# Shaping a nanobody against a Pseudomonas immunity protein

The target is a Pseudomonas immunity protein, or possibly one domain of it: MNSIYEIVTNEKPIDVILFLIGRTSIDHPKLDRLYSLSGWPHIDNMLLIELIESMRLSGLIASENGRYVKGPNWKAPQFMLEKKYTL

The starting binder is a nanobody (VHH): QLQLVETGGGLVKPGGSLRLSCVVSGFISGYALLAWVRQAPGKELEWVSSIIRDYGTAYYEDSVKGRFTISTDNAKNTLYLQMSSLKPEDTAVYYCARLFDSNFEMSYWGQGTQVTVSS

Computed backbone of the complex, before any changes:
């Protein structure tokens, strides 16, 4: 079962990050490694940093103890609400 | 070079509506945080609303929730702020911004457009 890989490859990066952070906290190296290993051609670490900062400033995520966590405006991505994947 | 140009400000009576526009020239990524920030006379800059360009989810400062709507038209590279139920305390210069930080020091700004809400 490789549903996380399917999510990372099939869903928009914003929604992937919301999903991952909704499950638990994650640090930046793990998130960057996840995208590097997926071979996702339109996001690199510079774009990932930009996206994370946009999400943090928007309140979708927050930083705590070197990790990204749910922010006050966090919302589950649509694919979670639809239960698109078996986890 | 990134340039932002605001239009749509003006004088409006309380309870009225205005739509501000911001045309963005130059490259911005789909993950860019675009925002409206305002400065009332004698006050500090106040973050009003933001949107991640391609994601479409918007966040609003508490005093404008339900009255203001931020949106984008990415084909025209344009950011909008639809303002309704305007109050005198909404009087300010409104800036369109491409934000890179929470203290606004590394951000790109437009020239601003004046909104005046008065009887």
């Amino acid at each position: 079962m490789n549903s996380i890989y399917e999510i990372v490859t099939n869903e928009k990066p914003i929604d992937v990050i919301l999903f991952l952070i909704g499950r638990t906290s994650i640090d930046h190296p793990k998130l960057d490694r996840l995208y590097s290993l997926s071979g996702w051609p339109h996001i690199d670490n510079m774009l990932l940093i930009e996206l994370i900062e946009s999400m943090r400033l928007s309140g979708l995520i927050a930083s705590e103890n070197g990790r990204y966590v749910k922010g006050p405006n966090w919302k589950a991505p649509q694919f979670m609400l639809e239960k698109k994947y078996t986890l | 070079q990134l340039q932002l140009v605001e239009t749509g400000g003006g004088l409006v009576k309380p309870g009225g509506s205005l739509r501000l526009s911001c045309v963005v020239s130059g490259f911005i990524s789909g993950y860019a945080l675009l925002a409206w920030v305002r400065q009332a006379p004698g006050k500090e800059l106040e973050w009003v609303s933001s949107i991640i360009r391609d994601y479409g989810t918007a966040y609003y400062e508490d005093s404008v929730k339900g009255r203001f709507t931020i949106s984008t038209d990415n084909a025209k590279n344009t950011l909008y702020l639809q303002m309704s139920s305007l109050k005198p305390e909404d009087t300010a210069v409104y800036y369109c911004a491409r934000l890179f930080d929470s203290n606004f020091e590394m951000s790109y700004w437009g020239q601003g457009t004046q909104v005046t809400v008065s009887s």

Residues are numbered sequentially along each chain, without an antibody numbering scheme. All structures and binding outcomes here come from computation, and none has been measured.

The site is mostly helical. In the binder's first loop, CDR1, Y31 lies against target P13, I43, L47 and L51, and L33 against target S54 and L57. From CDR2, I52 meets target S54 and M55, Y55 reaches target I14, D15 and L18, and Y59 rests on target N73. Target E50 accepts a hydrogen bond from binder S29 and forms a salt bridge with R98 of CDR3.

Each round makes substitutions in the parent sequence, meaning the best binder so far. An unchanged residue's contacts can vary from one parent to the next.

## The CDR1 and CDR2 contacts

Round 1 combines Y31L and Y59L. Binder Y31 covers the hydrophobic patch around target L47 and makes a backbone hydrogen bond to target S54, while binder Y59 touches target N73. The modelled interface is essentially unchanged, and the parent sequence stays. L31 keeps the backbone bond but trades target P13 and I43 for E50, and L59 reaches target S58, L60 and N73. Both leucines may be tolerated, or their effects may cancel.

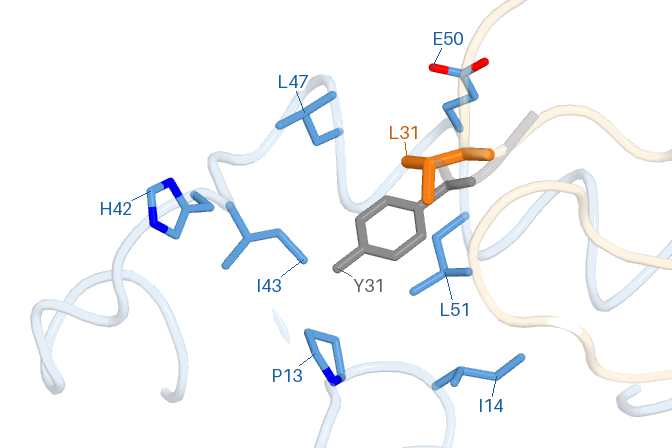
Y31L near target P13, I43, L47 and L51, with the old side chain gray, the new one orange and target residues blue. The close-ups each come from a single predicted structure, whose polar contacts are dashed; a bond that most other predictions lack is treated as absent in the text.

Round 2 tries G56S, at a glycine with no lasting target contact. The result is computed to be neutral, and the substitution is not kept. Serine finds no steady partner either, which probably explains the indifference.

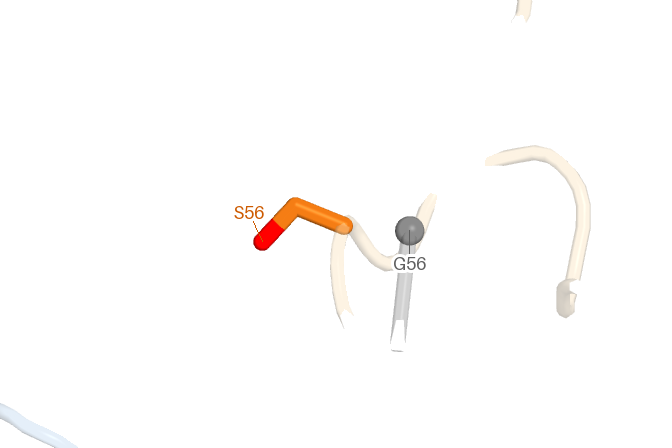
G56S, with no target residue near enough to draw.

Round 3 pairs S29D with Y31R, replacing the hydrogen-bond donor to target E50 and the ring on the hydrophobic patch. The modelled interaction gets weaker, and both are dropped. The variant cannot be placed reliably. Aspartate may repel target E50, and arginine may suit the nonpolar patch poorly, but their effects cannot be separated.

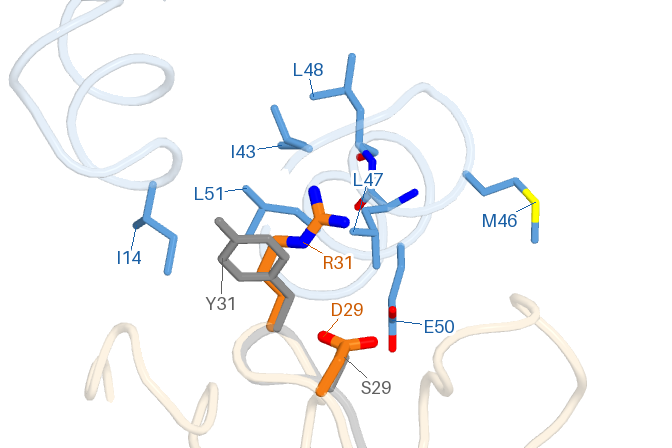
S29D and Y31R laid onto the parent's pose, near target I43, L47, E50 and L51.

Round 4 makes T57D and Y59L. Binder T57 has no stable contact, and Y59 rests on target N73. The pair is computed to be favorable and enters the parent sequence. D57 now lies against target K75 and forms a salt bridge with it, while L59 sits on target S58. The new charge pair is a plausible contributor, although this round cannot divide the credit.

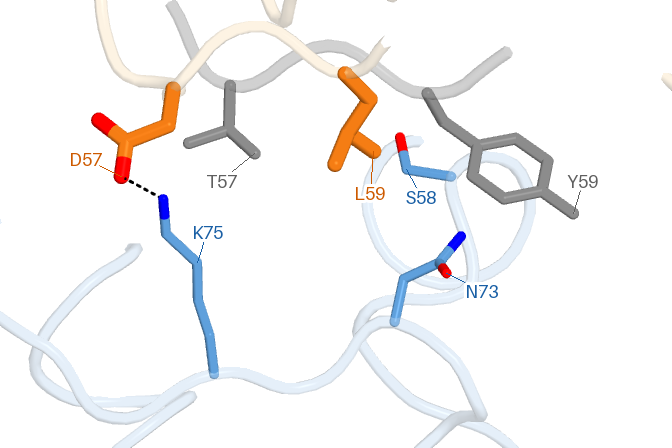
T57D and Y59L beside target S58, N73 and K75.

Round 5 introduces I52A, where isoleucine nestles against target L51, S54 and M55. The modelled interface deteriorates sharply, so I52 stays. No dependable binding arrangement emerges. Alanine is probably too small to fill the space that isoleucine occupies against this helix.

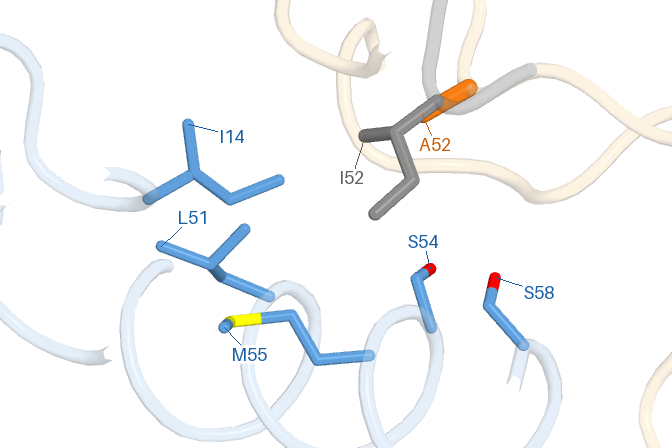
I52A among target I14, L51, S54, M55 and S58.

Round 6 combines D57Q, at the salt bridge to target K75, with D101V, at a CDR3 residue that grazes target L57. The variant is inferior by the score and is set aside. Its placement is uncertain. Losing the charge opposite the lysine is a likely cost, though the valine may also matter.

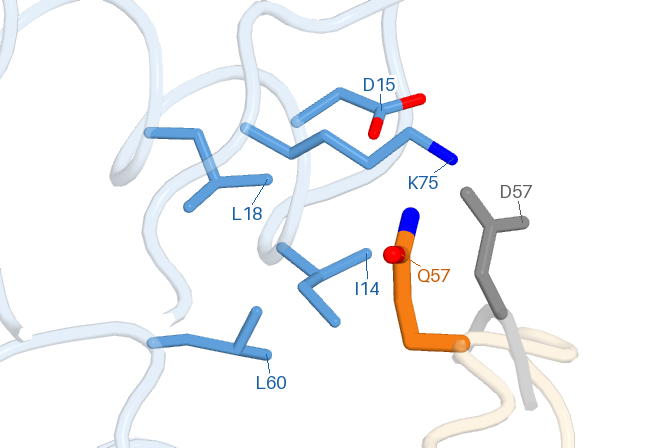
D57Q with target I14, D15, L18, L60 and K75.

Round 7 tests A32H and L59H. Binder A32 lightly touches target E50 and S54, and L59 leans on target S58. The pair is computed to be strongly unfavorable, and neither is retained. Without a trustworthy structure, we can only suggest that histidine crowds the small space at position 32 or is too polar at 59.

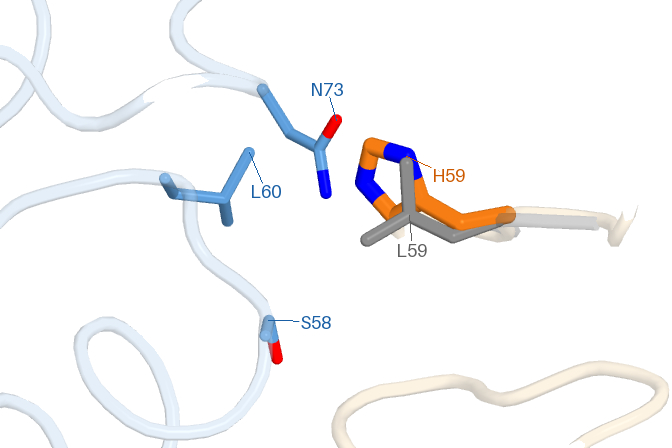
L59H laid onto the parent's pose, beside target S58, L60 and N73.

Round 8 makes Y55W, at a ring that in this parent lies on target I14. The modelled interface improves, and W55 is carried forward. Tryptophan contacts the same isoleucine. Its larger ring may bury more nonpolar surface, although no new partner appears to explain the gain.

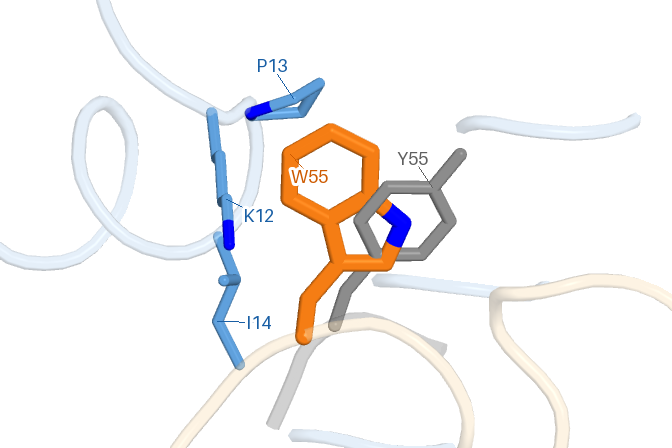
Y55W beside target K12, P13 and I14.

## The rim near target L57 and L47

Round 9 places S102E in CDR3, where serine just brushes target L57. The modelled interaction gets much weaker, and serine stays. The variant has no well-defined position on the target, so contacts cannot explain the loss. A longer, charged side chain may be costly beside a nonpolar leucine.

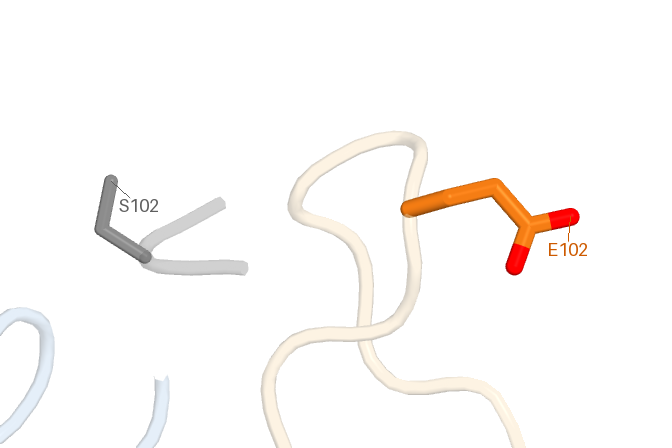
S102E laid onto the parent's pose, with no target residue near enough to draw.

Round 10 tries F100L, at another binder residue in glancing contact with target L57. The variant is about level by the score, leaving the parent sequence as it is. Leucine makes the same light contact, suggesting that the aromatic ring is dispensable.

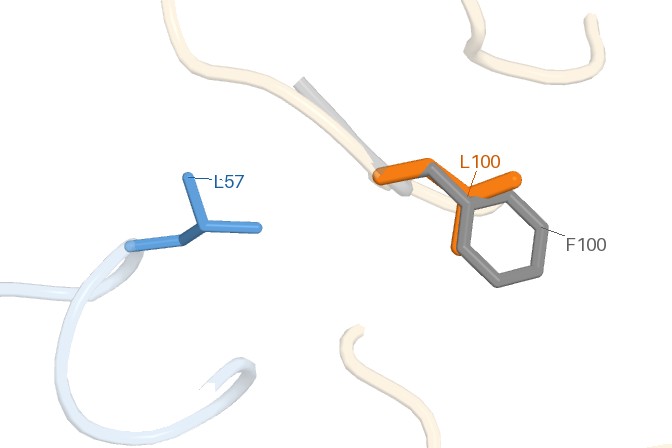
F100L next to target L57.

Round 11 joins L33I with F100R. Binder L33 presses against target S54 and L57, while F100 only skims the latter. The modelled interface deteriorates greatly, and both are discarded. No reliable complex is predicted. Isoleucine branches closer to the backbone and may fit poorly, or arginine may bring an unsatisfied charge to the rim.

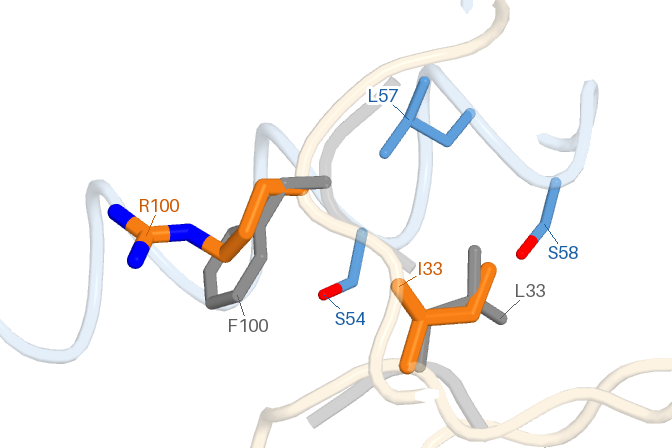
L33I and F100R with target S54, L57 and S58.

Round 12 makes G30Q, at a CDR1 glycine without a steady target partner. The substitution is computed to be favorable and joins the parent sequence. Glutamine reaches just far enough to touch target H42 and L47, while binder Y31 loses its packing against target E50. The longer side chain may extend the interface, but such faint contacts explain the gain only weakly.

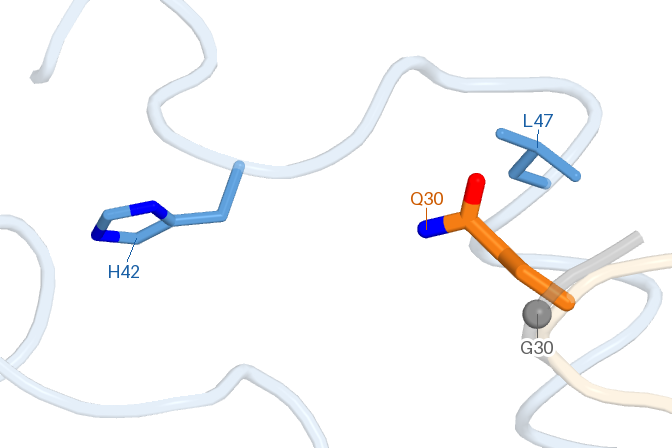
G30Q beside target H42 and L47.

## The CDR2 face and the base of CDR3

Round 13 combines W55A and R98H. In this parent, binder W55 contacts target I14, L18, L60 and K75 and donates a hydrogen bond to target D15, while binder R98 pairs with target E50. The variant is far inferior by the score and is not kept. A55 retains only target I14, H98 has no lasting contact, and the binder shifts, with its Y31 leaving target I43. Lost aromatic packing and the lost salt bridge could each contribute.

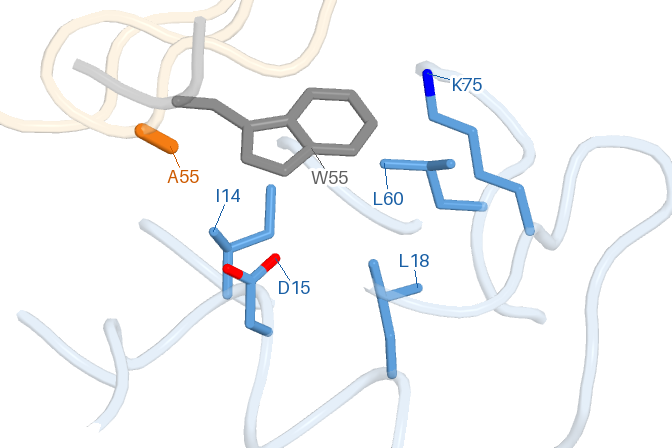
W55A with target I14, D15, L18, L60 and K75.

Round 14 tests I52L, where isoleucine now touches target I14, S54 and M55. The modelled interaction becomes much weaker, so I52 remains. Leucine keeps only target S54. These side chains are alike in size and hydrophobicity, so, taken with the alanine result, the position appears to need both isoleucine's bulk and its branching pattern.

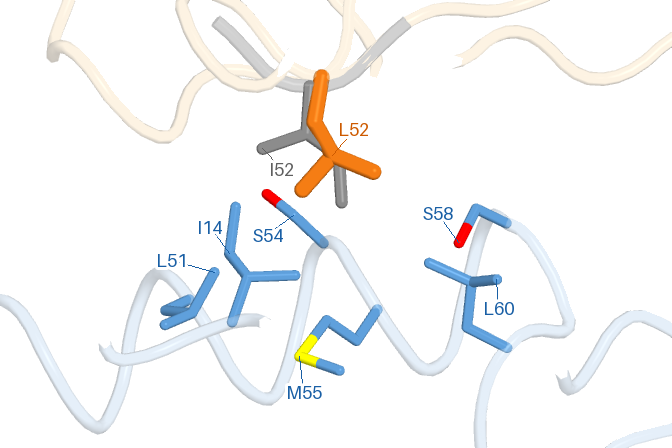
I52L among target I14, L51, S54 and M55.

Round 15 makes L59Y, restoring the starting residue where leucine lies against target S58, L60 and N73. This is computed to be highly unfavorable, and L59 stays. Tyrosine keeps target S58 and L60 but not N73. Binder L33 also loses target S58, and binder W55 exchanges target L60 for K12, so the larger ring may disturb its neighbours. This isolates leucine's predicted advantage in the current parent; in round 1, Y31L or the different surrounding sequence may have masked it.

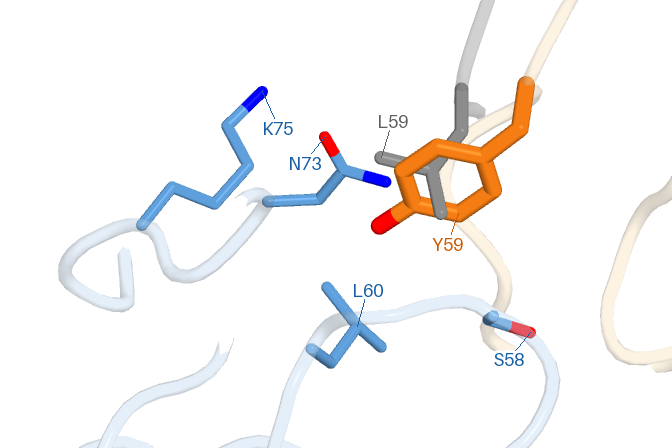
L59Y beside target S58, L60, N73 and K75.

Round 16 introduces L99I, at a CDR3 residue in marginal contact with target L57. The variant is superior by the score and becomes the parent sequence. Isoleucine touches that leucine just as lightly, while binder D57 gains packing against target K75. The local contacts do not explain the result, though an effect on loop shape is possible.

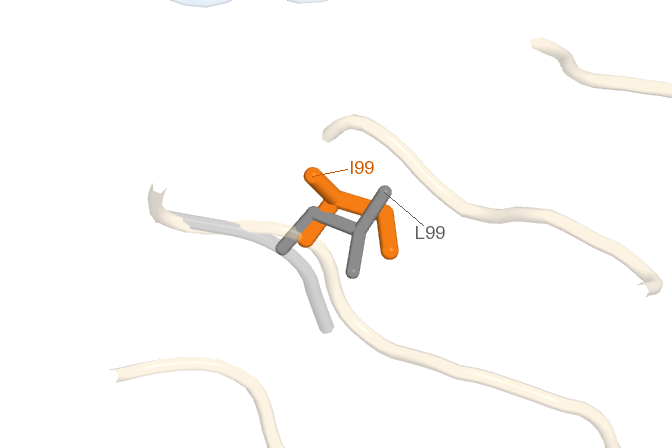
L99I, with no target residue near enough to draw.

## Around target K75 and K12

Round 17 makes D57Q alone, at the aspartate that lies against target K75 and pairs with its charge. The modelled interface deteriorates markedly, and D57 is retained. Glutamine makes only a faint contact with the lysine, and the salt bridge is gone. Binder W55 gains a hydrogen bond to target D15, evidently without compensating. In agreement with round 6, a longer, neutral amide seems a poor replacement for this carboxylate.

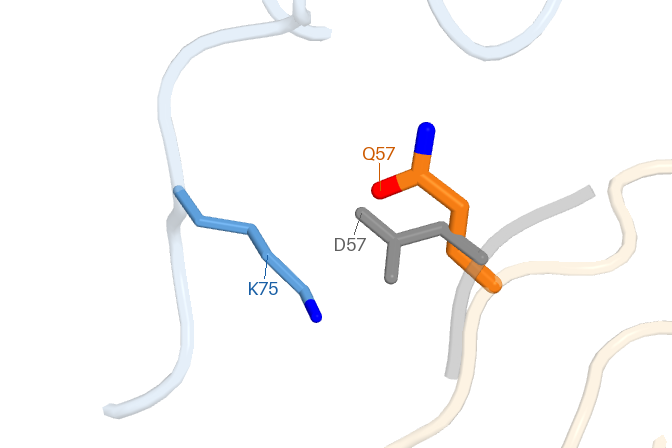
D57Q opposite target K75.

Round 18 combines G56S and F100L, at residues that brush target K12 and L57 respectively. The modelled interaction gets stronger, and both enter the parent sequence. S56 has no steady target contact, and L100 still only grazes target L57, so the contacts offer no explanation. Each substitution is neutral alone in an earlier parent, which suggests that the benefit depends on their combination or on the intervening changes.

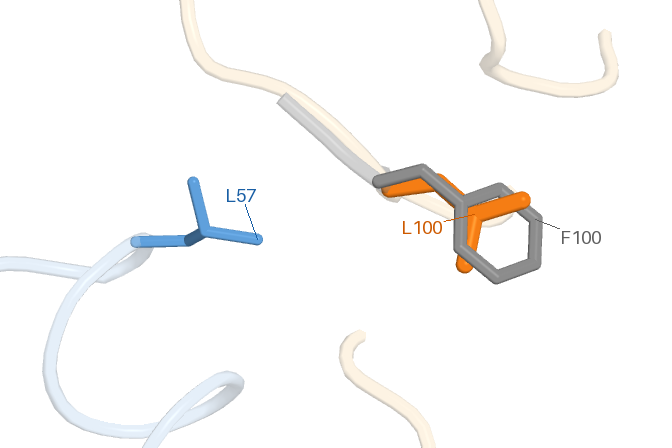
F100L beside target L57.

Round 19 tries D54A, at a binder residue with a backbone hydrogen bond to target K12. The modelled interface holds about steady, and the parent sequence stays. Alanine only brushes the lysine, while binder I52 gains contact with target L51. The bond may contribute little, or the added packing may offset its loss.

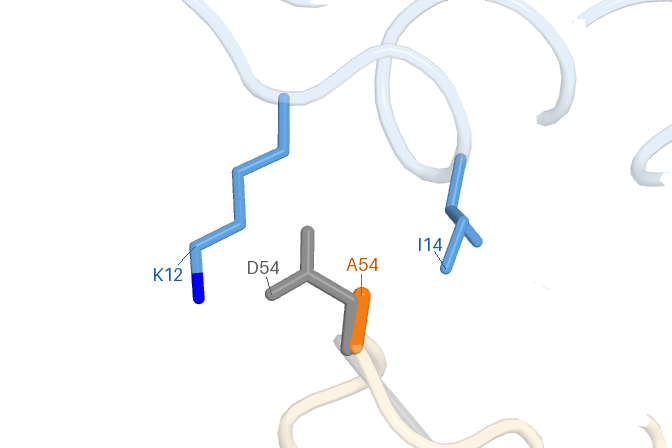
D54A near target K12 and I14.

## The whole interface

The best design overall comes from round 18 and carries G30Q, Y55W, G56S, T57D, Y59L, L99I and F100L. It is far superior to the starting nanobody by the score, and its interface is predicted with confidence.

Its sequence is: QLQLVETGGGLVKPGGSLRLSCVVSGFISQYALLAWVRQAPGKELEWVSSIIRDWSDALYEDSVKGRFTISTDNAKNTLYLQMSSLKPEDTAVYYCARILDSNFEMSYWGQGTQVTVSS

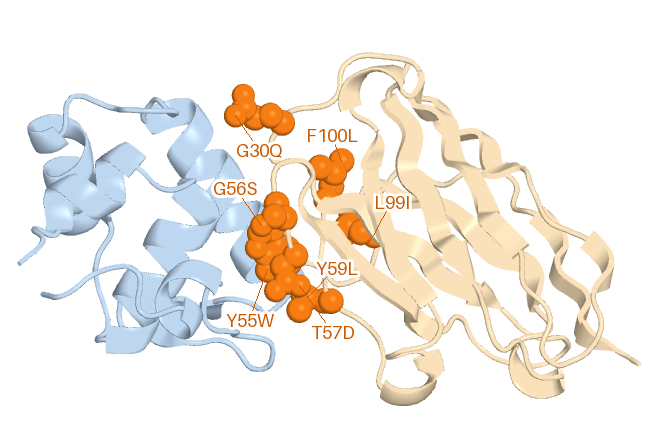
The final complex, with the target pale blue, the binder pale orange and side chains that differ from the start as orange spheres.

The predictions favor a closely fitted, largely hydrophobic CDR2 with a well-placed negative charge. Single substitutions give the clearest evidence. Binder position 52 prefers isoleucine against target I14, S54 and M55, position 57 prefers aspartate opposite target K75, and position 59 prefers leucine against target S58, L60 and N73. At binder position 55, the large ring of tryptophan is favored against target I14, L60 and K75.

The best model also keeps binder Y31 on target I43, L47 and L51, binder L33 on target S54, L57 and S58, and binder S29 and R98 as polar partners for target E50. These positions change only in paired substitutions, so their individual needs are less certain. At the rim, the predictions favor binder Q30 and I99, along with S56 and L100 together, although none makes a substantial contact.

The predictions argue against shrinking or reshaping binder I52, replacing D57 with glutamine, returning tyrosine to position 59, or placing glutamate at 102. More tentatively, they disfavor new charges at binder positions 29, 31 and 100, histidine at 32 or 59, isoleucine at 33, and giving up the ring at 55 together with the arginine at 98.